Side-chain preferences of a minibinder directed at ribosomal protein uS8

The target was uS8, a protein of the small ribosomal subunit. Its site comprised helical residues V7, V31, F32 and Q35, strand residues S104, K123 and I125, and loop residues S78, K79, H83 and T105 to G108. All structures and effects on binding were computed, and none was measured.

Target sequence: MNLSDPVANMLTSIRNANMRGYKTVIFPYSVFKWQICKKLVGNNFLSQCWYDDKNRNIKVDIKYANQNSRIHQIKKISKPSQHIHWQVAELKKNCRGRGFYFISTPFGLLTHREALAKNQGGKIIFFIS

Starting binder sequence: SVKKEMEEVINYAEKAVKKGKLTLEDLENQALYFKRFYPEHKKFYEIMEKYMKNLTDKTKKELVKELKEELKKVQ

Predicted starting complex, target first:
Amino acid sequence: MNLSDPVANMLTSIRNANMRGYKTVIFPYSVFKWQICKKLVGNNFLSQCWYDDKNRNIKVDIKYANQNSRIHQIKKISKPSQHIHWQVAELKKNCRGRGFYFISTPFGLLTHREALAKNQGGKIIFFIS
Amino acid sequence: SVKKEMEEVINYAEKAVKKGKLTLEDLENQALYFKRFYPEHKKFYEIMEKYMKNLTDKTKKELVKELKEELKKVQ
Repeated sequence: MNLSDPVANMLTSIRNANMRGYKTVIFPYSVFKWQICKKLVGNNFLSQCWYDDKNRNIKVDIKYANQNSRIHQIKKISKPSQHIHWQVAELKKNCRGRGFYFISTPFGLLTHREALAKNQGGKIIFFIS
Repeated sequence: SVKKEMEEVINYAEKAVKKGKLTLEDLENQALYFKRFYPEHKKFYEIMEKYMKNLTDKTKKELVKELKEELKKVQ
């Protein structure tokens, strides 16, 4: 567990649960983690997410169809000590093929396609396919 | 750079205010972004949080002015 990178810890928990076929994953709440979970639900990697106010946790369900999830790979890209910022040109160059890059911008957390549509660069957080 | 990103947000806010389209959601997203990636620039994102409490046509113009003044203090 990397206590200095809570997003990486969340993504690792989701990756491990996916490999083991578990449905529900629980991790400590933060606004940024919640933003990520909502986007993952909206892009059909998670079936739902909700906030456990009493314990201050996020609970997520991995989406499975025919005993298989849509999640094949999760890779954290930016680290707390080294943020990677891509402008539009770099998004076009680097975000090719299948999968989703998630970019934090002043306009919210966006997929690379949403960021390109808004002509907006930002901090590259993770990739999921 | 942080200064370039601050300039981009101020330019967006200024254009949005002229069009009457600056929203509370815009400010919230911008404040969260700077708080997350640039916590050392507390005064800058606290201006955004301040105006989230009372966002009117008059205060939107004051917001842009305060952000520009704070930007001048950054290098």

In the 75-residue starting binder, helix 1 offered E5 as a salt-bridge partner for target K123, and laid V9 and Y12 against target P106 and F107. Helix 2 contributed N29, Q30, L32, Y33, R36 and F37, and the following loop supplied Y38. Each mutant was made from, and compared with, the best design so far, termed the parent sequence. All edits were to the binder.

The Y38→W mutant was expected to reduce affinity sharply. The loop tyrosine had hydrogen-bonded to target K123, whereas tryptophan only grazed it. An indole lacks the hydroxyl that can accept a hydrogen bond from lysine, which may explain the loss.

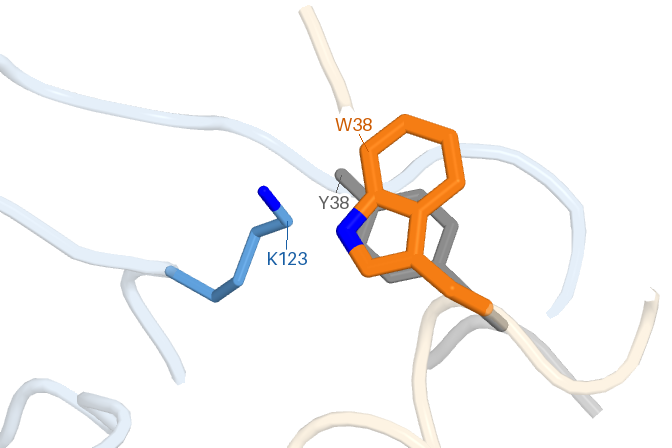
Y38→W beside target K123, with the old side chain in gray, the new one in orange and target residues in blue. Dashes in these pictures mark polar contacts in a single prediction; only those that persist from model to model count as bonds in the text.

Combining R36→P with Y38→L was also predicted to lower affinity greatly, and no reliable complex emerged. R36 had rested on target F32 and hydrogen-bonded to target Q35 and S104. Proline could have distorted helix 2, while leucine could not replace the hydrogen bond made by Y38.

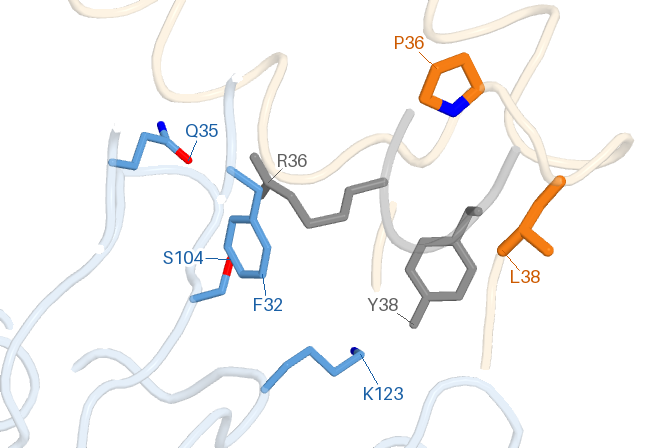
R36→P and Y38→L laid onto the parent pose, near target F32, Q35, S104 and K123.

For V9→F with N29→L, a large drop in affinity was expected, and the binder's placement became uncertain. V9 had touched target P106, and N29 had lain against target F107 and G108. Either added bulk in helix 1 or lost polarity in helix 2 might have been responsible.

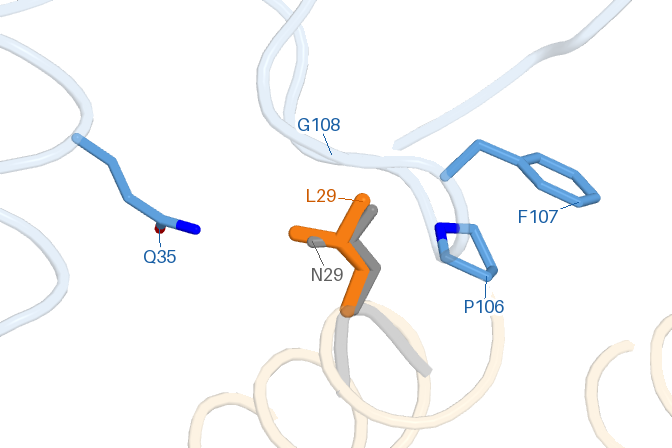
N29→L laid onto the parent pose, near target Q35 and P106 to G108.

The pair F37→W and K43→R was expected to enhance affinity. Tryptophan kept the phenylalanine's contacts with target H83, S104 and K123, reached target I125, and hydrogen-bonded to S104. Position 43, in helix 3, had no persistent target contact with either residue. The larger ring and its NH donor were thus the likelier cause, although the edits were not separated. Both entered the parent sequence.

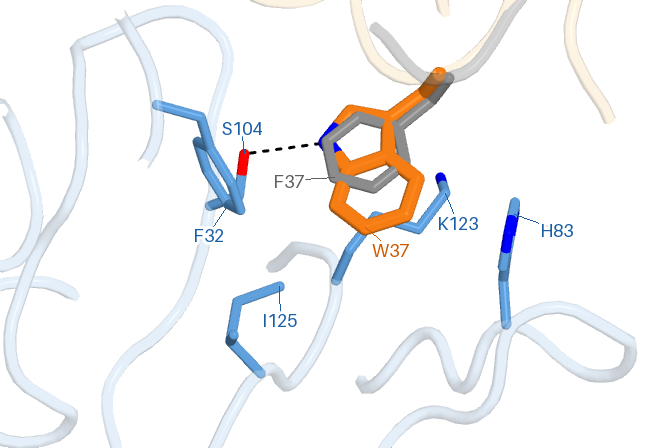
F37→W among target F32, H83, S104, K123 and I125.

Y12→N together with Y33→S reduced the predicted affinity. N12 still touched target F107, but the pose shifted. Y33 had covered target S104 to P106 and hydrogen-bonded to target K123; serine instead met target Q35, G108 and the L109 backbone. Binder N29 exchanged its F107 contacts for bonds to Q35 and L109, and binder E5 lost its salt bridge. The new hydrogen bonds apparently did not compensate for removing two aromatic rings.

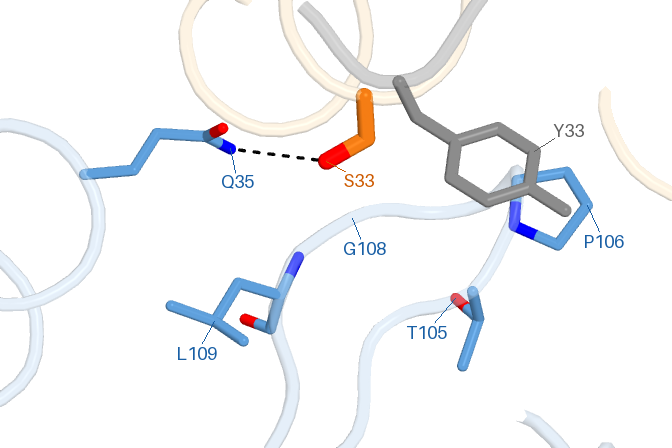
Y33→S near target Q35, T105, P106, G108 and L109, with the old binder laid onto the new pose.

The single edit Q30→H in helix 2 was predicted to enhance affinity. The main-chain hydrogen bond with target P106 persisted, and histidine added another bond to the P106 backbone and packed against target F107. A flat ring able to donate a hydrogen bond plausibly suited this loop's mix of backbone and aromatic surface. H30 was carried forward.

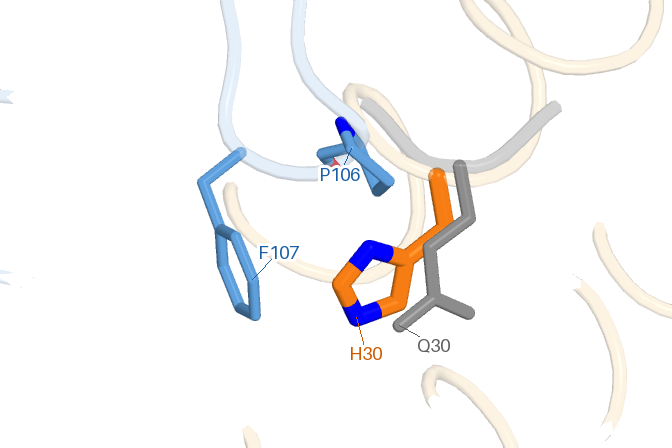
Q30→H beside target P106 and F107.

With Y12→F and Y38→F, expected affinity fell steeply. Each edit removed only a hydroxyl. F12 stayed on target F107, but F38 had no lasting contact, and binder Y33 also lost its bond to target K123. Binder V9 left target P106. The contacts pointed to the Y38 hydroxyl, without excluding a role for that of Y12.

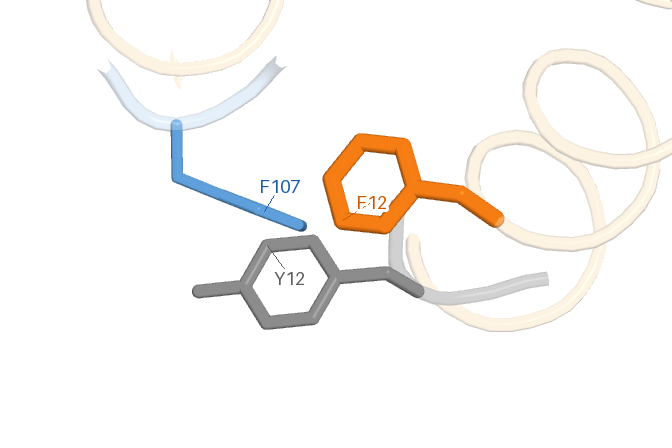
Y12→F beside target F107.

Y33→H combined with the reversion W37→F was expected to reduce affinity severely, and yielded no trustworthy pose. Both rings in the parent sequence had packed against target S104 and K123, so shrinking them together probably left this surface poorly covered.

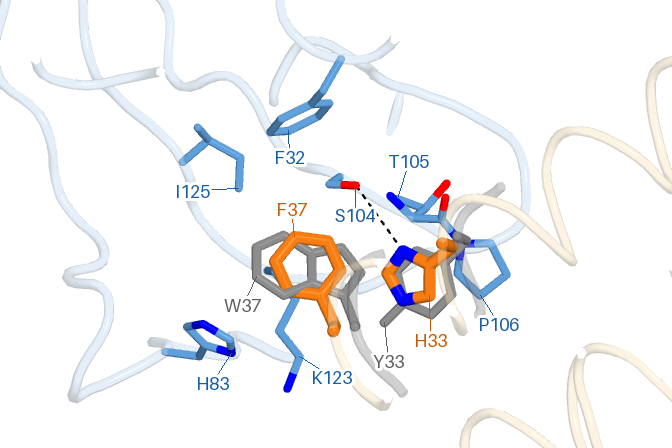
W37→F and Y33→H near target H83, S104 to P106, K123 and I125.

The mutant carrying E5→Q and D26→P showed a large predicted loss of affinity. Neutral glutamine gave up the salt bridge to target K123, and proline lost the aspartate's glancing contact with target P106 and F107. Binder H30 also lost its main-chain bond with P106. The missing charge, a disturbed helix 2, or both could have accounted for this.

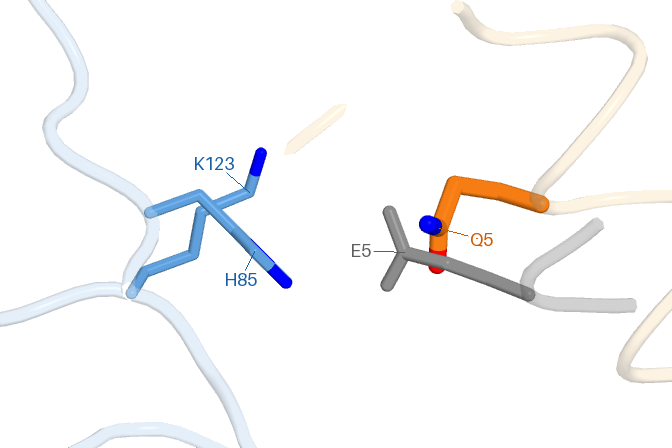
E5→Q near target H85 and K123.

On its own, Y33→Q was expected to reduce affinity drastically, and the binder could no longer be placed with confidence. Glutamine can form hydrogen bonds but has no ring to spread over target S104, T105, P106 and K123. This suggested that the tyrosine's broad packing surface mattered.

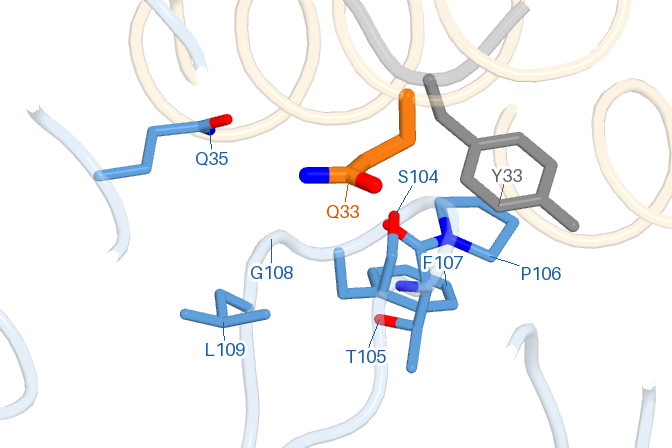
Y33→Q laid onto the parent pose, near target Q35 and S104 to L109.

Making E5→D and R36→W together lowered the expected affinity. Aspartate preserved the salt bridge to target K123. R36 by then only packed on target F32, and tryptophan extended this to target P6 and V7. Other contacts also appeared, but binder V9 and N29 parted from target P106 and G108, and binder Y33 lost its hydrogen bond. The shorter acid or the bulky ring may have eased the binder away from this loop.

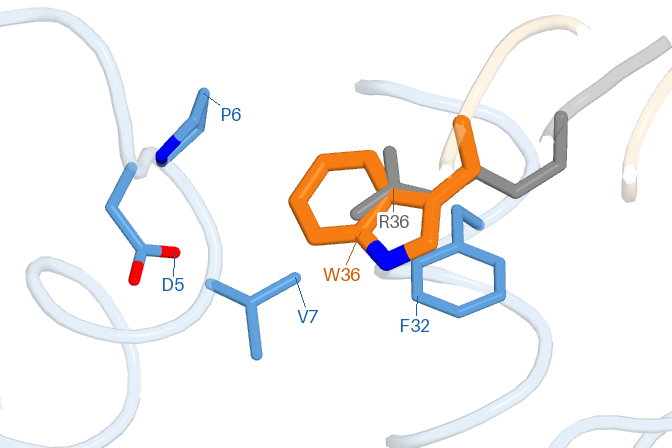
R36→W near target D5, P6, V7 and F32.

A much weaker affinity was predicted for L32→M with Y38→H. Leucine had packed against target V31, whereas methionine merely brushed target V31 and Q35. Histidine scarcely reached target K123, consistent with the earlier indications that position 38 needed the reach and hydroxyl of tyrosine.

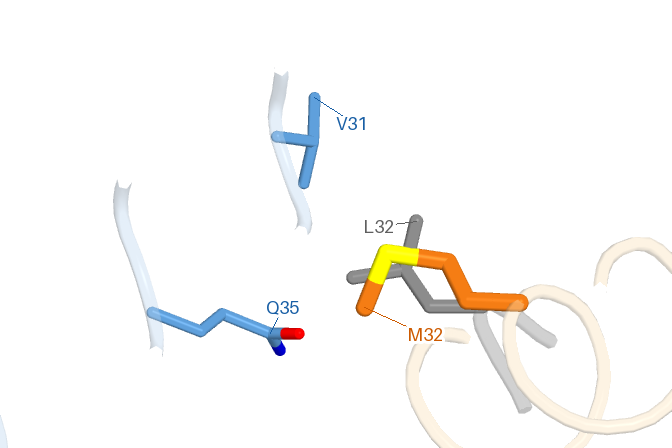
L32→M beside target V31 and Q35.

L32→V paired with R36→E was expected to enhance affinity. Valine touched target F32 as well as V31, and glutamate remained on F32. Elsewhere, binder E8 met target F107, N29 hydrogen-bonded to target Q35, and W37 traded target I125 for S78, although Y33 lost its bond to target K123. Smaller side chains may have let helix 2 seat better, and an acid may have suited the lysine-bearing site, although E36 formed no salt bridge. Neither edit could be credited alone, and both joined the parent sequence.

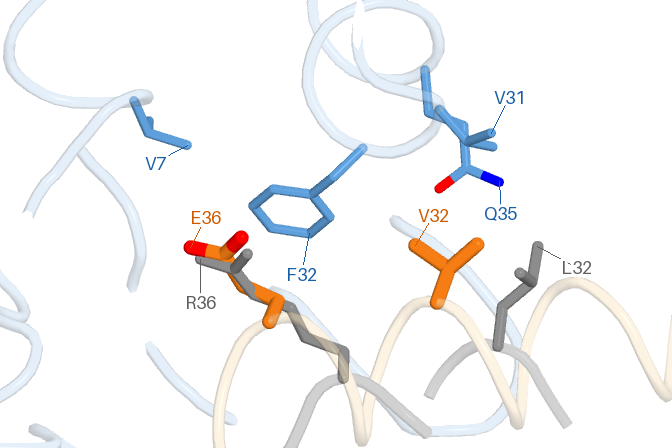
L32→V and R36→E near target V7, V31, F32 and Q35.

The E5→D and N29→Y mutant was expected to reduce affinity greatly and had no dependable pose. N29 had hydrogen-bonded to target Q35 and the F107 backbone while lying against G108. Because D5 had previously maintained the salt bridge, crowding by tyrosine seemed the likelier cause.

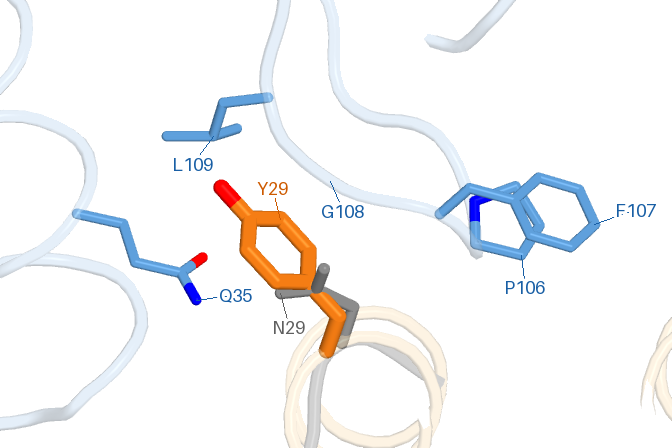
N29→Y laid onto the parent pose, near target Q35 and P106 to L109.

After V32→A and Y38→K, predicted affinity dropped heavily and the complex was poorly defined. Alanine offered less surface to target V31 and F32. Lysine replaced a ring that had packed on target H83 and K123, and may have repelled the latter.

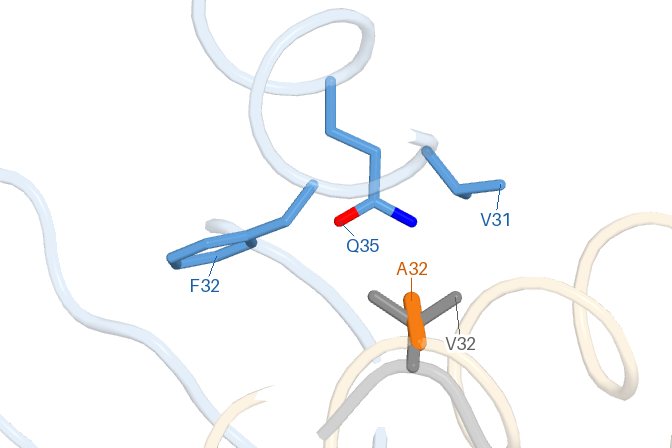
V32→A near target V31, F32 and Q35.

E5→L with E36→D was likewise expected to weaken affinity substantially, with no credible pose. Leucine could not form the salt bridge to target K123, and aspartate, shorter and less favorable in helices than glutamate, may have fallen short of target F32.

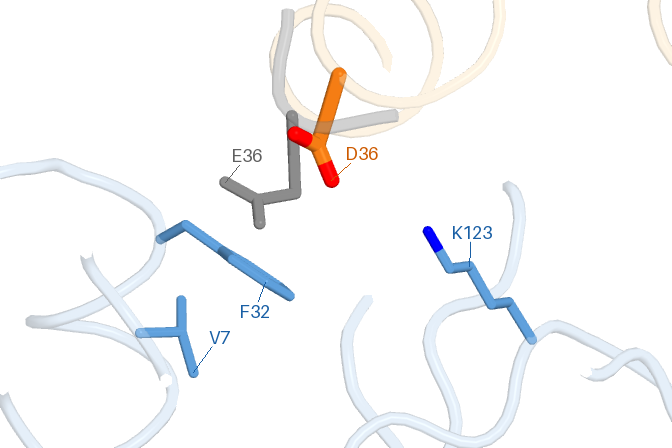
E36→D near target V7, F32 and K123.

The helix 1 edit E8→V was expected to leave affinity essentially unchanged. Both residues packed against target F107, suggesting that this contact did not depend on charge. The parent sequence kept E8.

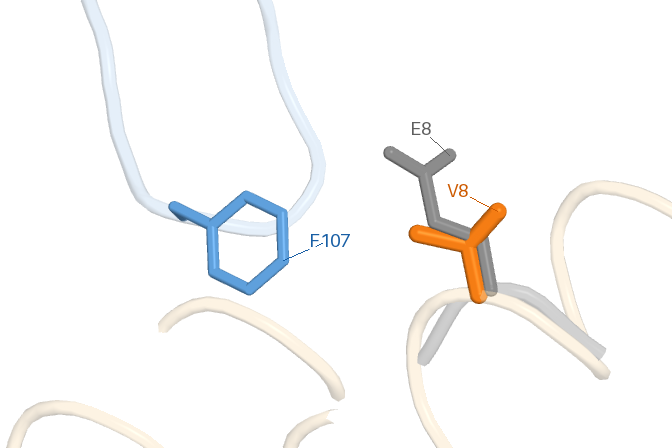
E8→V beside target F107.

For E5→K with N29→L, the prediction was a major reduction in affinity and an unresolved pose. Lysine put a like charge where glutamate had paired with target K123, and leucine could not reproduce the hydrogen bonds of N29 to target Q35 and the F107 backbone.

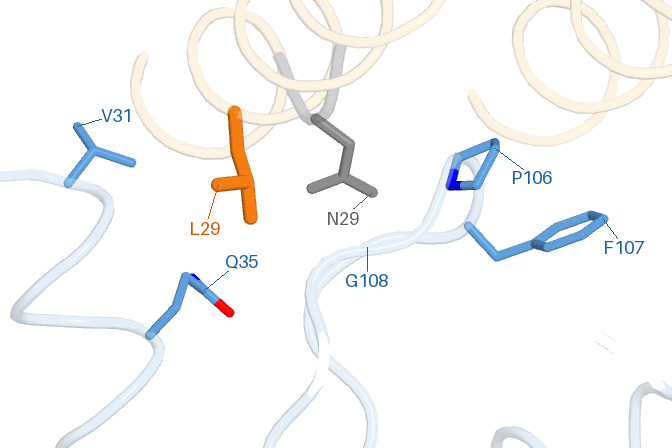
N29→L near target V31, Q35 and P106 to G108.

The combination of E5→N and Y12→L was expected to reduce affinity sharply, again without a reliable pose. Asparagine lacked the charge to pair with target K123, and leucine removed the aromatic ring from target F107. Their separate effects remained unknown.

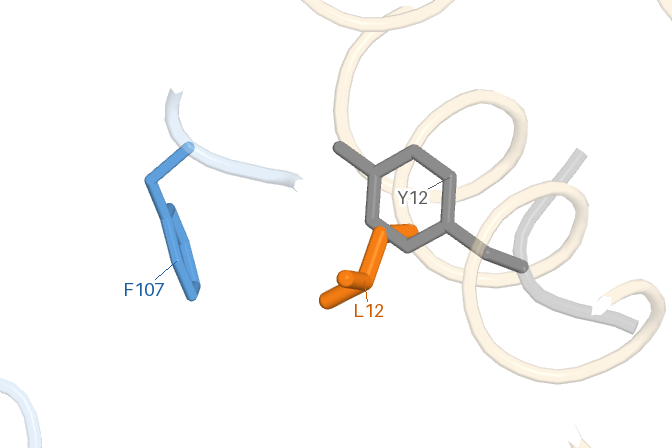
Y12→L beside target F107.

The best design overall carried Q30→H, L32→V, R36→E, F37→W and K43→R. Its predicted affinity was far greater than that of the starting binder, and its interface was modelled with confidence.

Final binder sequence: SVKKEMEEVINYAEKAVKKGKLTLEDLENHAVYFKEWYPEHKRFYEIMEKYMKNLTDKTKKELVKELKEELKKVQ

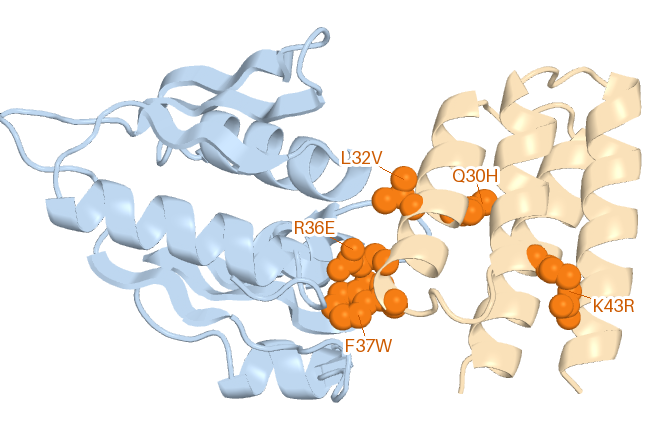
The final complex, with the target in pale blue, the binder in pale orange and side chains that differ from the start as orange spheres.

Taken together, the predictions favored a binder that surrounded target K123 with an acid at position 5, tyrosines at 33 and 38, and tryptophan at 37, which also hydrogen-bonded to target S104. Position 33 appeared to need its ring more than its hydrogen bond, whereas 38 appeared to need its hydroxyl. Along target P106 to G108, they favored histidine at 30, a small polar asparagine at 29, and retention of V9 and Y12, while position 8 accepted glutamate or valine. Against target V31 and F32, binder V32 and E36 were preferred as a pair.

The clearest edits to avoid, each tested singly, were Y33→Q and Y38→W. On the weaker evidence of paired edits, the predictions also disfavored a neutral or positive residue at 5, bulky or nonpolar residues at 29, loss of the ring at 12, and proline in helix 2.